The binder covered a surface formed by the last helix and tail of its target, a translational machinery protein from Alphaproteobacteria. Arginines lined the helix, a phenylalanine ended the chain, and an adjoining patch offered proline, histidine and glutamate.

Target sequence: MSAPHAAVWLNADEAHIYRFGAGEVEKRDVKANGDIRDDRAYFEAILAELTEVEGWMIAGPTGPLKDFEKYVRVGHAEQLGKKLVGVEAMDHPRDGELLRHARRRLAF

Starting binder, a nanobody: QLQLVESGGGLVQAGGSLRLSCTASGSADLMGWFRQGPGKEREFVAVIRVDVDYTYYVDSVKGRFTISRDNAKNTLYLQMNSLKSEDTAVYYCAARRFDDDDYIYWGKGTRVTVSS

Folding the sequences together gives this model.
Amino acid sequence: MSAPHAAVWLNADEAHIYRFGAGEVEKRDVKANGDIRDDRAYFEAILAELTEVEGWMIAGPTGPLKDFEKYVRVGHAEQLGKKLVGVEAMDHPRDGELLRHARRRLAF
Amino acid sequence: QLQLVESGGGLVQAGGSLRLSCTASGSADLMGWFRQGPGKEREFVAVIRVDVDYTYYVDSVKGRFTISRDNAKNTLYLQMNSLKSEDTAVYYCAARRFDDDDYIYWGKGTRVTVSS
Repeated sequence: MSAPHAAVWLNADEAHIYRFGAGEVEKRDVKANGDIRDDRAYFEAILAELTEVEGWMIAGPTGPLKDFEKYVRVGHAEQLGKKLVGVEAMDHPRDGELLRHARRRLAF
Repeated sequence: QLQLVESGGGLVQAGGSLRLSCTASGSADLMGWFRQGPGKEREFVAVIRVDVDYTYYVDSVKGRFTISRDNAKNTLYLQMNSLKSEDTAVYYCAARRFDDDDYIYWGKGTRVTVSS
């Protein structure tokens, strides 16, 4: 089943990743776990969930959000960076709120 | 507020091509096409973001239809190639403005008939 869109809510500790298209929604979670804080490994684990994405957005608290946006736009500019079409401050996700925001910006 | 006027529909043989146009009276952030076949529900066809390089298509038209815009003219296009009888429908232009979250603007539609 094709899921060409994604919405990612993240903070410093975890990310909630929704993959969606016209139909069903798939959710994946990534935790910034490990023995020591390693932002690169955490960010790359998030990006690994975004294979073949055609358009996506991110949300979260301002600090972690800006760190991740910079990582993507600096290190992945020609790939996922070009497809990142929205960045929104959002302190806490709510049921369905992120998905509704993403759908409005990527579909009808 | 926002007016959408479609044109370009008509009768075409299977395998043929048509280009639909939709002229908007003002700016929009997201524009797209829907269609409603005989006895069917209106369904999504394609969408384009105005401000970034983003398009998306329903699987049944992927590779055959191309959505595009002329930014200067506020005009949306749908190039339809390799047309099939199941593409027969009234095609509707749709638009969304992000500052108008709950509203979708619709055109009146343009009829496409694909004869076999």

All structures and binding outcomes described here were predicted by computation, and none was measured. Numbering ran sequentially along each chain, following no antibody scheme.

Initially, binder L30, F34, V47, A94, R96 and I104 surrounded target F108, while binder D102 formed a salt bridge with target R104. Binder R49 and Y54 hydrogen-bonded to the target backbone at R105 and L106, respectively. Each trial made substitutions in the current lead, the best binder so far, and these were carried forward only if predicted binding improved.

## Trial 1: positions 56 and 96

With Y to F at position 56 and R to Y at position 96, the starting design remained the better predicted binder. Binder Y56 had rested against target P4 and H5, and binder R96 against target R104 and F108. The variant could not be placed reliably, so no new contacts explained the loss.

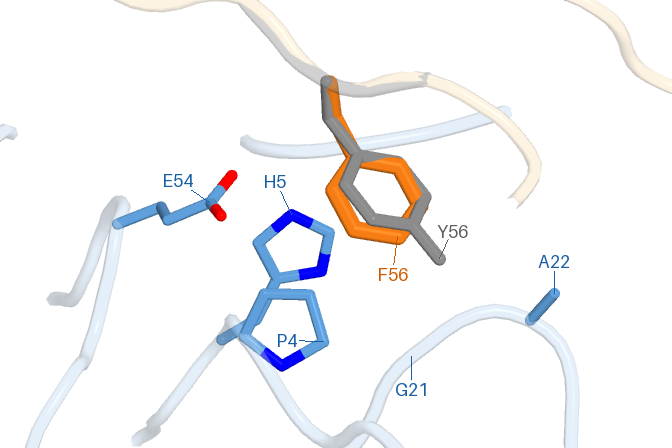
Y to F at position 56, overlaid on the earlier pose near target P4, H5 and E54, with the old side chain gray, the new orange and target residues blue. Here and below, any dashes link polar atoms that lie close in one sampled model; the text follows the consensus of the predictions, so the two can differ.

## Trial 2: positions 96 and 101

Following R to Q at position 96 and D to P at position 101, the binder was predicted to bind less tightly. Both original residues had touched target R104, and no dependable complex emerged without them. Glutamine removed a positive charge near that arginine, but proline removed a negative one and may have distorted the loop.

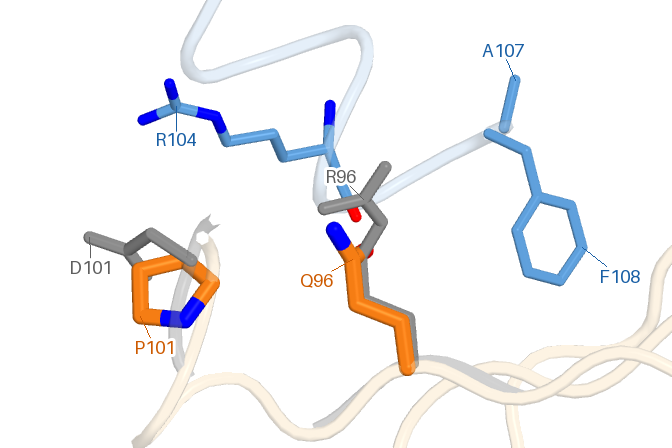
Binder Q96 and P101, overlaid on the earlier pose near target R104, A107 and F108.

## Trial 3: positions 31 and 49

The effect of M to N at position 31 and R to W at position 49 was to reduce predicted binding. Binder M31 had only grazed target F108, whereas binder R49 had hydrogen-bonded to the backbone of target R105. The variant's placement was uncertain, but rigid tryptophan may have been unable to reproduce that bond.

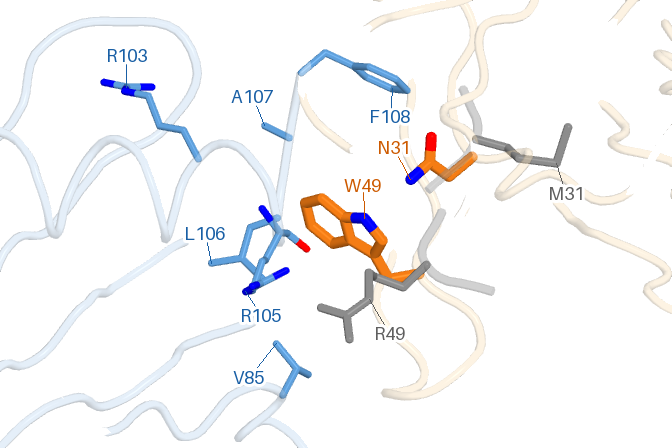
Binder N31 and W49, overlaid on the earlier pose near target V85, R105 and F108.

## Trial 4: positions 30 and 96

With L to G at position 30 and R to Y at position 96, computed affinity was far higher, and this variant became the current lead. Binder Y96 kept the packing against target R104 and F108, removed a like-charge pairing and added a hydrogen bond to the R104 backbone. Binder G30 gave up leucine's contacts with target A107 and F108, but binder F44 now reached F108 and binder V47 reached A107. Binder D102 also gained a backbone hydrogen bond to target R104.

Because the same tyrosine had accompanied a loss in trial 1, glycine may have made room for it, although neither substitution was tested alone.

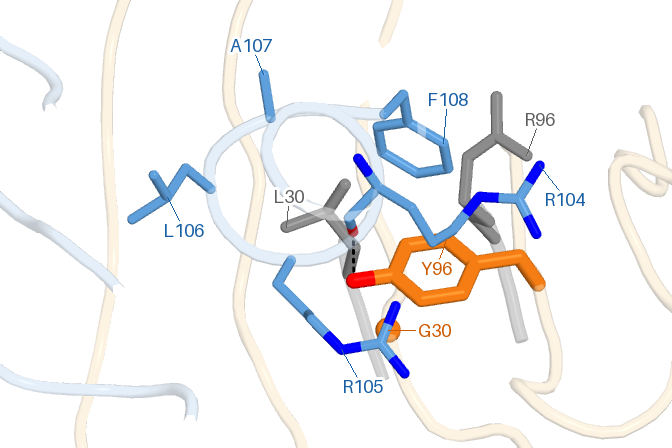
Binder G30 and Y96 beside target R104, A107 and F108.

## Trial 5: positions 30 and 103

Once G to L at position 30 and Y to K at position 103 were made, the modelled grip was far looser. Binder G30 had lacked steady contact, and binder Y103 had only brushed target R104. As in trial 1, a binder carrying both L30 and Y96 found no reliable placement. Crowding was one possible cause, and repulsion between lysine and the target's arginines another.

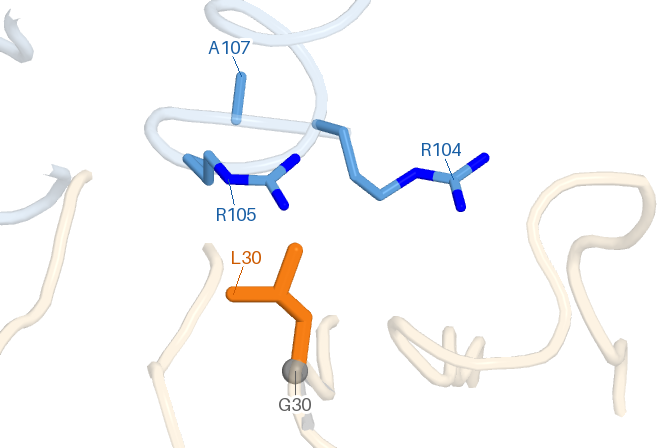
G to L at position 30, overlaid on the earlier pose near target R104, R105 and A107.

## Trial 6: positions 94 and 96

For A to D at position 94 with Y to A at position 96, binding was expected to be far weaker than the current lead's. Both original residues had lain against target F108, and the variant gave no trustworthy complex. Aspartate probably brought charge into a nonpolar pocket, while alanine removed part of its wall.

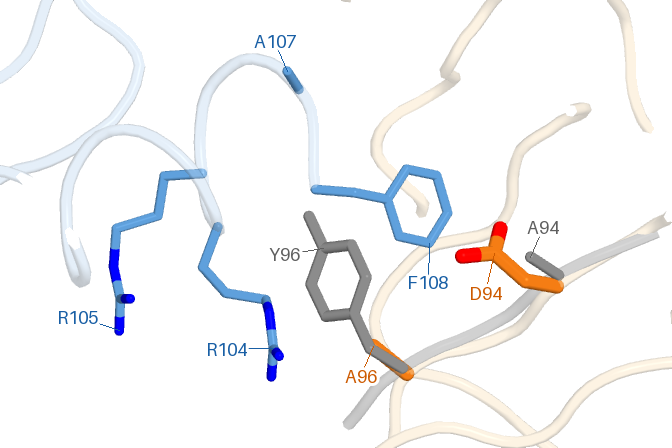
Binder D94 and A96, overlaid on the earlier pose near target R104 and F108.

## Trial 7: positions 50 and 56

With V to S at position 50 and Y to F at position 56, the current lead was outperformed in predicted binding, and both substitutions were kept. Binder F56 retained contact with target P4 and H5 and also met target E54, perhaps fitting better without the hydroxyl. Binder position 50 made no steady contact before or after, though an indirect contribution remained possible.

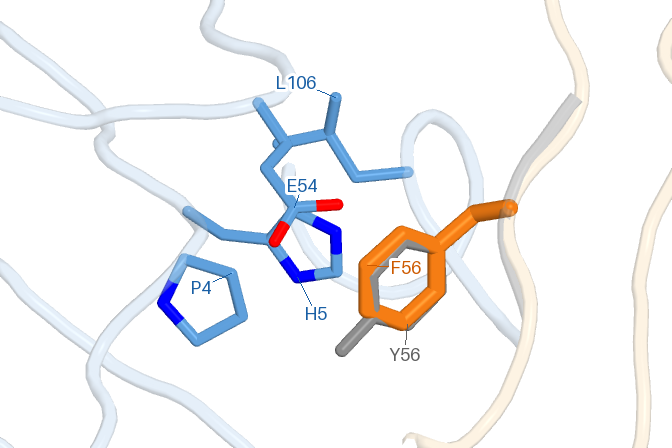
Y to F at position 56, beside target P4, H5 and E54.

## Trial 8: positions 56 and 97

Following F to Y at position 56 and R to P at position 97, the binder was predicted to bind far less tightly. Binder F56 had covered target P4, H5 and E54, while binder R97 had scarcely reached target R104. The new contacts were uncertain. Since earlier leads had tolerated Y56, proline was the likelier cause, perhaps by constraining the backbone beside binder Y96.

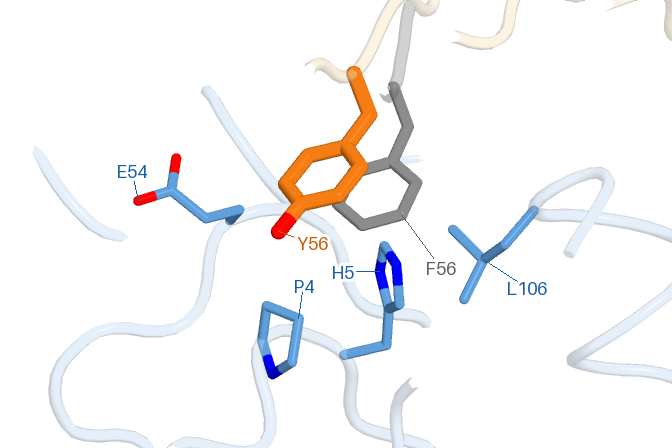
F to Y at position 56, beside target P4, H5 and E54.

## Trial 9: positions 49 and 96

Together, R to V at position 49 and Y to W at position 96 sharply reduced predicted binding. In the current lead, binder R49 hydrogen-bonded to the target backbone at V85 and R105, and binder Y96 did so at target R104. No convincing complex remained, plausibly because valine's side chain could not hydrogen-bond and tryptophan offered a differently placed donor.

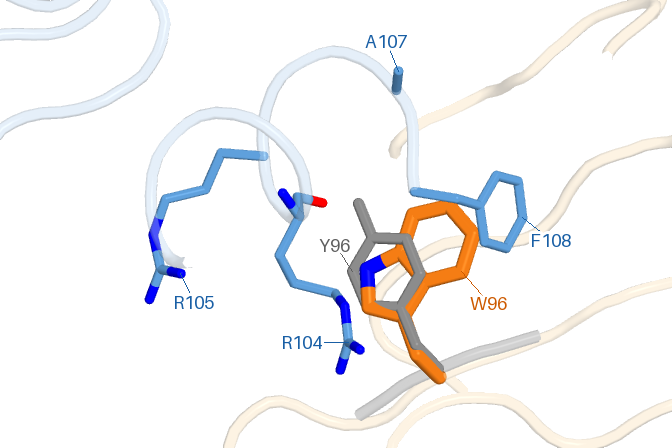
Y to W at position 96, overlaid on the earlier pose near target R104 and F108.

## Trial 10: positions 54 and 102

With Y to W at position 54 and D to N at position 102, computed affinity was far lower. Binder Y54 had hydrogen-bonded to target H5 and the L106 backbone, and binder D102 had formed a salt bridge with target R100 in this lead. The variant's position was unresolved, and either the larger ring or the lost charge could have been responsible.

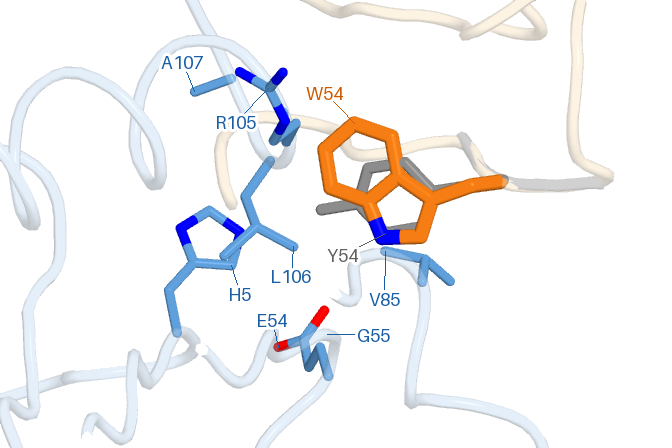
Y to W at position 54, overlaid on the earlier pose near target H5, V85 and L106.

## Trial 11: positions 54 and 98

Once Y to F at position 54 and F to Y at position 98 were made, the modelled grip was much looser. No reliable arrangement emerged. Binder position 54 lost the hydroxyl that presumably bonded to target H5 and L106, a plausible cause. However, adding one to binder F98, which had lain against target R104 and R105, might also have hurt.

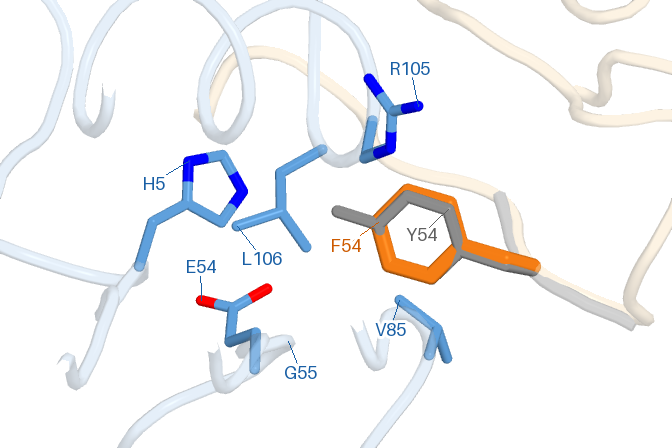
Y to F at position 54, overlaid on the earlier pose near target H5, V85 and L106.

## Trial 12: positions 47 and 102

For V to I at position 47 with D to G at position 102, binding was expected to be far weaker. Binder V47 had fitted against target A107 and F108, where isoleucine may have been too bulky. Glycine removed the charge that paired with target R100 and may have loosened the loop. The complex was too uncertain to separate these explanations.

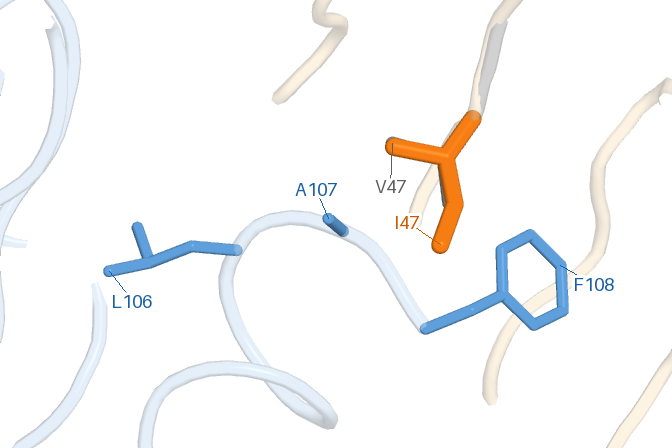
V to I at position 47, overlaid on the earlier pose near target L106, A107 and F108.

## Trial 13: positions 98 and 102

Against F to L at position 98 and D to L at position 102, the current lead remained the better predicted binder. Binder L98 still touched target R105 but lost R104. Binder L102 still touched target R100, without the salt bridge, and backbone hydrogen bonds from binder positions 101 and 102 to target R104 disappeared. Nonpolar packing apparently replaced these interactions only in part.

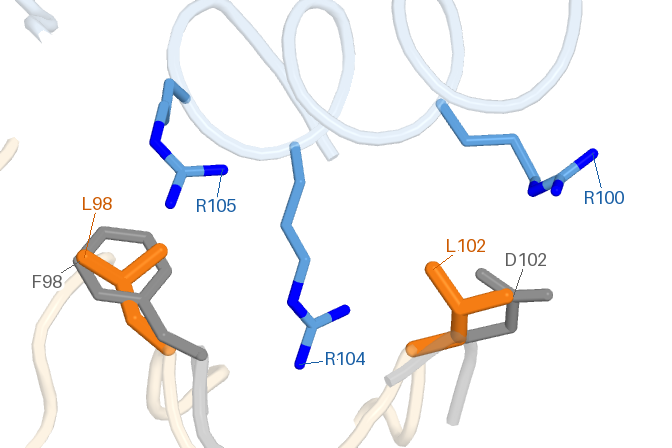
Binder L98 and L102 beside target R100, R104 and R105.

## Trial 14: positions 49 and 96

Following R to W at position 49 and Y to L at position 96, the binder was predicted to bind far less tightly. As in trial 9, two residues that hydrogen-bonded to the target backbone were replaced, and no credible placement resulted. Hydrophobic bulk seemed a poor exchange for well-positioned donors.

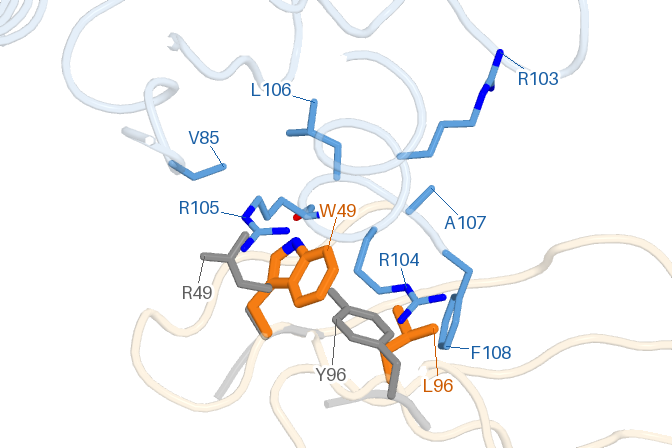
Binder W49 and L96, overlaid on the earlier pose near target V85, R104, R105 and F108.

## Trial 15: positions 54 and 103

The effect of Y to W at position 54 and Y to E at position 103 was to reduce predicted binding greatly. The new contacts were unreliable. Binder Y103 had been peripheral, so disruption of binder Y54's bonds to target H5 and L106 seemed the likelier cause, consistent with trial 10, although tryptophan was never tested alone.

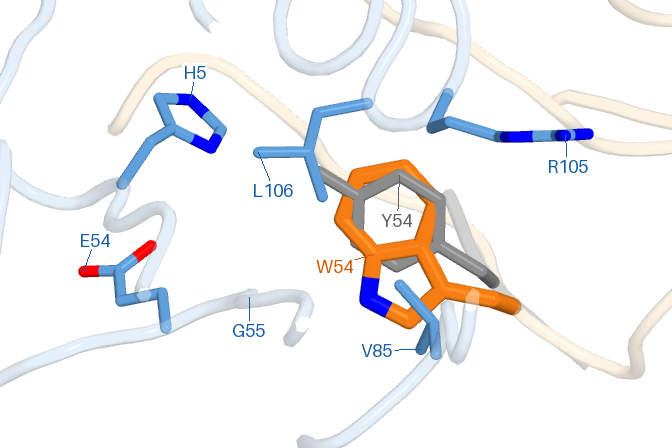
Y to W at position 54, beside target H5, V85 and L106.

## Trial 16: positions 49 and 95

With R to Q at position 49 and A to M at position 95, computed affinity was much lower. Binder Q49 kept the packing and backbone bond at target R105 but lost the bond to target V85, suggesting that arginine's reach mattered. Binder M95, like alanine, hardly touched target F108, yet may have disturbed its neighbours. Binder V47 lost target A107, and target R104 exchanged contact with binder F98 for binder I104.

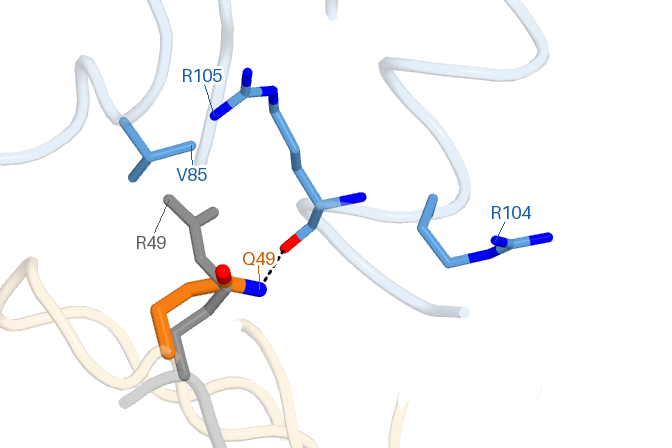
R to Q at position 49, beside target V85, R104 and R105.

## Trial 17: positions 96 and 103

Once Y to I at position 96 and Y to W at position 103 were made, the modelled grip was far looser. The variant had no dependable placement. Binder Y103 had made little contact, so the loss more probably arose from removing binder Y96's ring against target F108 and its bond to the target R104 backbone.

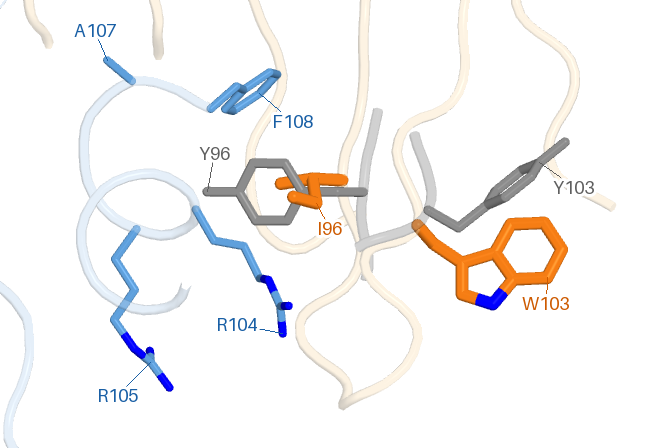
Binder I96 and W103 beside target R104, R105 and F108.

## Trial 18: positions 96 and 102

For Y to Q at position 96 with D to Y at position 102, binding was expected to be far weaker. Binder Q96 still touched target F108 but no longer held target R104. The binder shifted, and its Y102 met target L99 and the backbone of target G96, replacing the salt bridge to target R100. Binder F44 and D101 also lost contacts, and the new interactions apparently did not compensate.

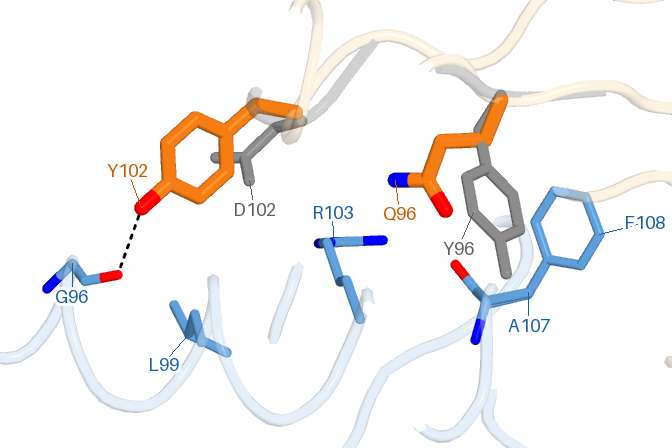
Binder Q96 and Y102 near target G96, L99 and F108, with the old binder overlaid on the new pose.

## What the target favored

The best design came from trial 7. It carried G30, S50, F56 and Y96 and was predicted to bind far better than the start, with moderate confidence in its interface.

Final sequence: QLQLVESGGGLVQAGGSLRLSCTASGSADGMGWFRQGPGKEREFVAVIRSDVDYTFYVDSVKGRFTISRDNAKNTLYLQMNSLKSEDTAVYYCAAYRFDDDDYIYWGKGTRVTVSS

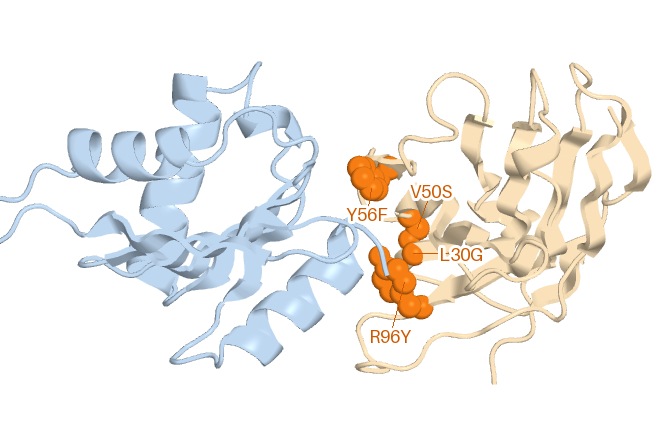
The final complex, with the target pale blue, the binder pale orange and side chains that differ from the start as orange spheres.

The predictions favored an uncharged pocket for target F108, built from binder F34, F44, V47, A94, Y96 and I104. They preferred tyrosine at binder position 96, accompanied by glycine at 30, apparently because it combined ring packing with a bond to the target backbone. Binder R49 and Y54 supplied further backbone bonds, through a long donor side chain and a hydroxyl-bearing ring.

Around this core, the favored design placed aromatic F56 against target P4, H5 and E54, and its F98 against target R104 and R105. Binder D102 and K62 offered opposite charges to target R100 and E54, respectively.

Because substitutions came in pairs, each preference remained an inference. Within that limit, the predictions argued against replacing binder R49, Y54, Y96 or D102, pairing L30 with Y96, putting charge into the pocket, or introducing proline into the binder loop at position 97 or 101.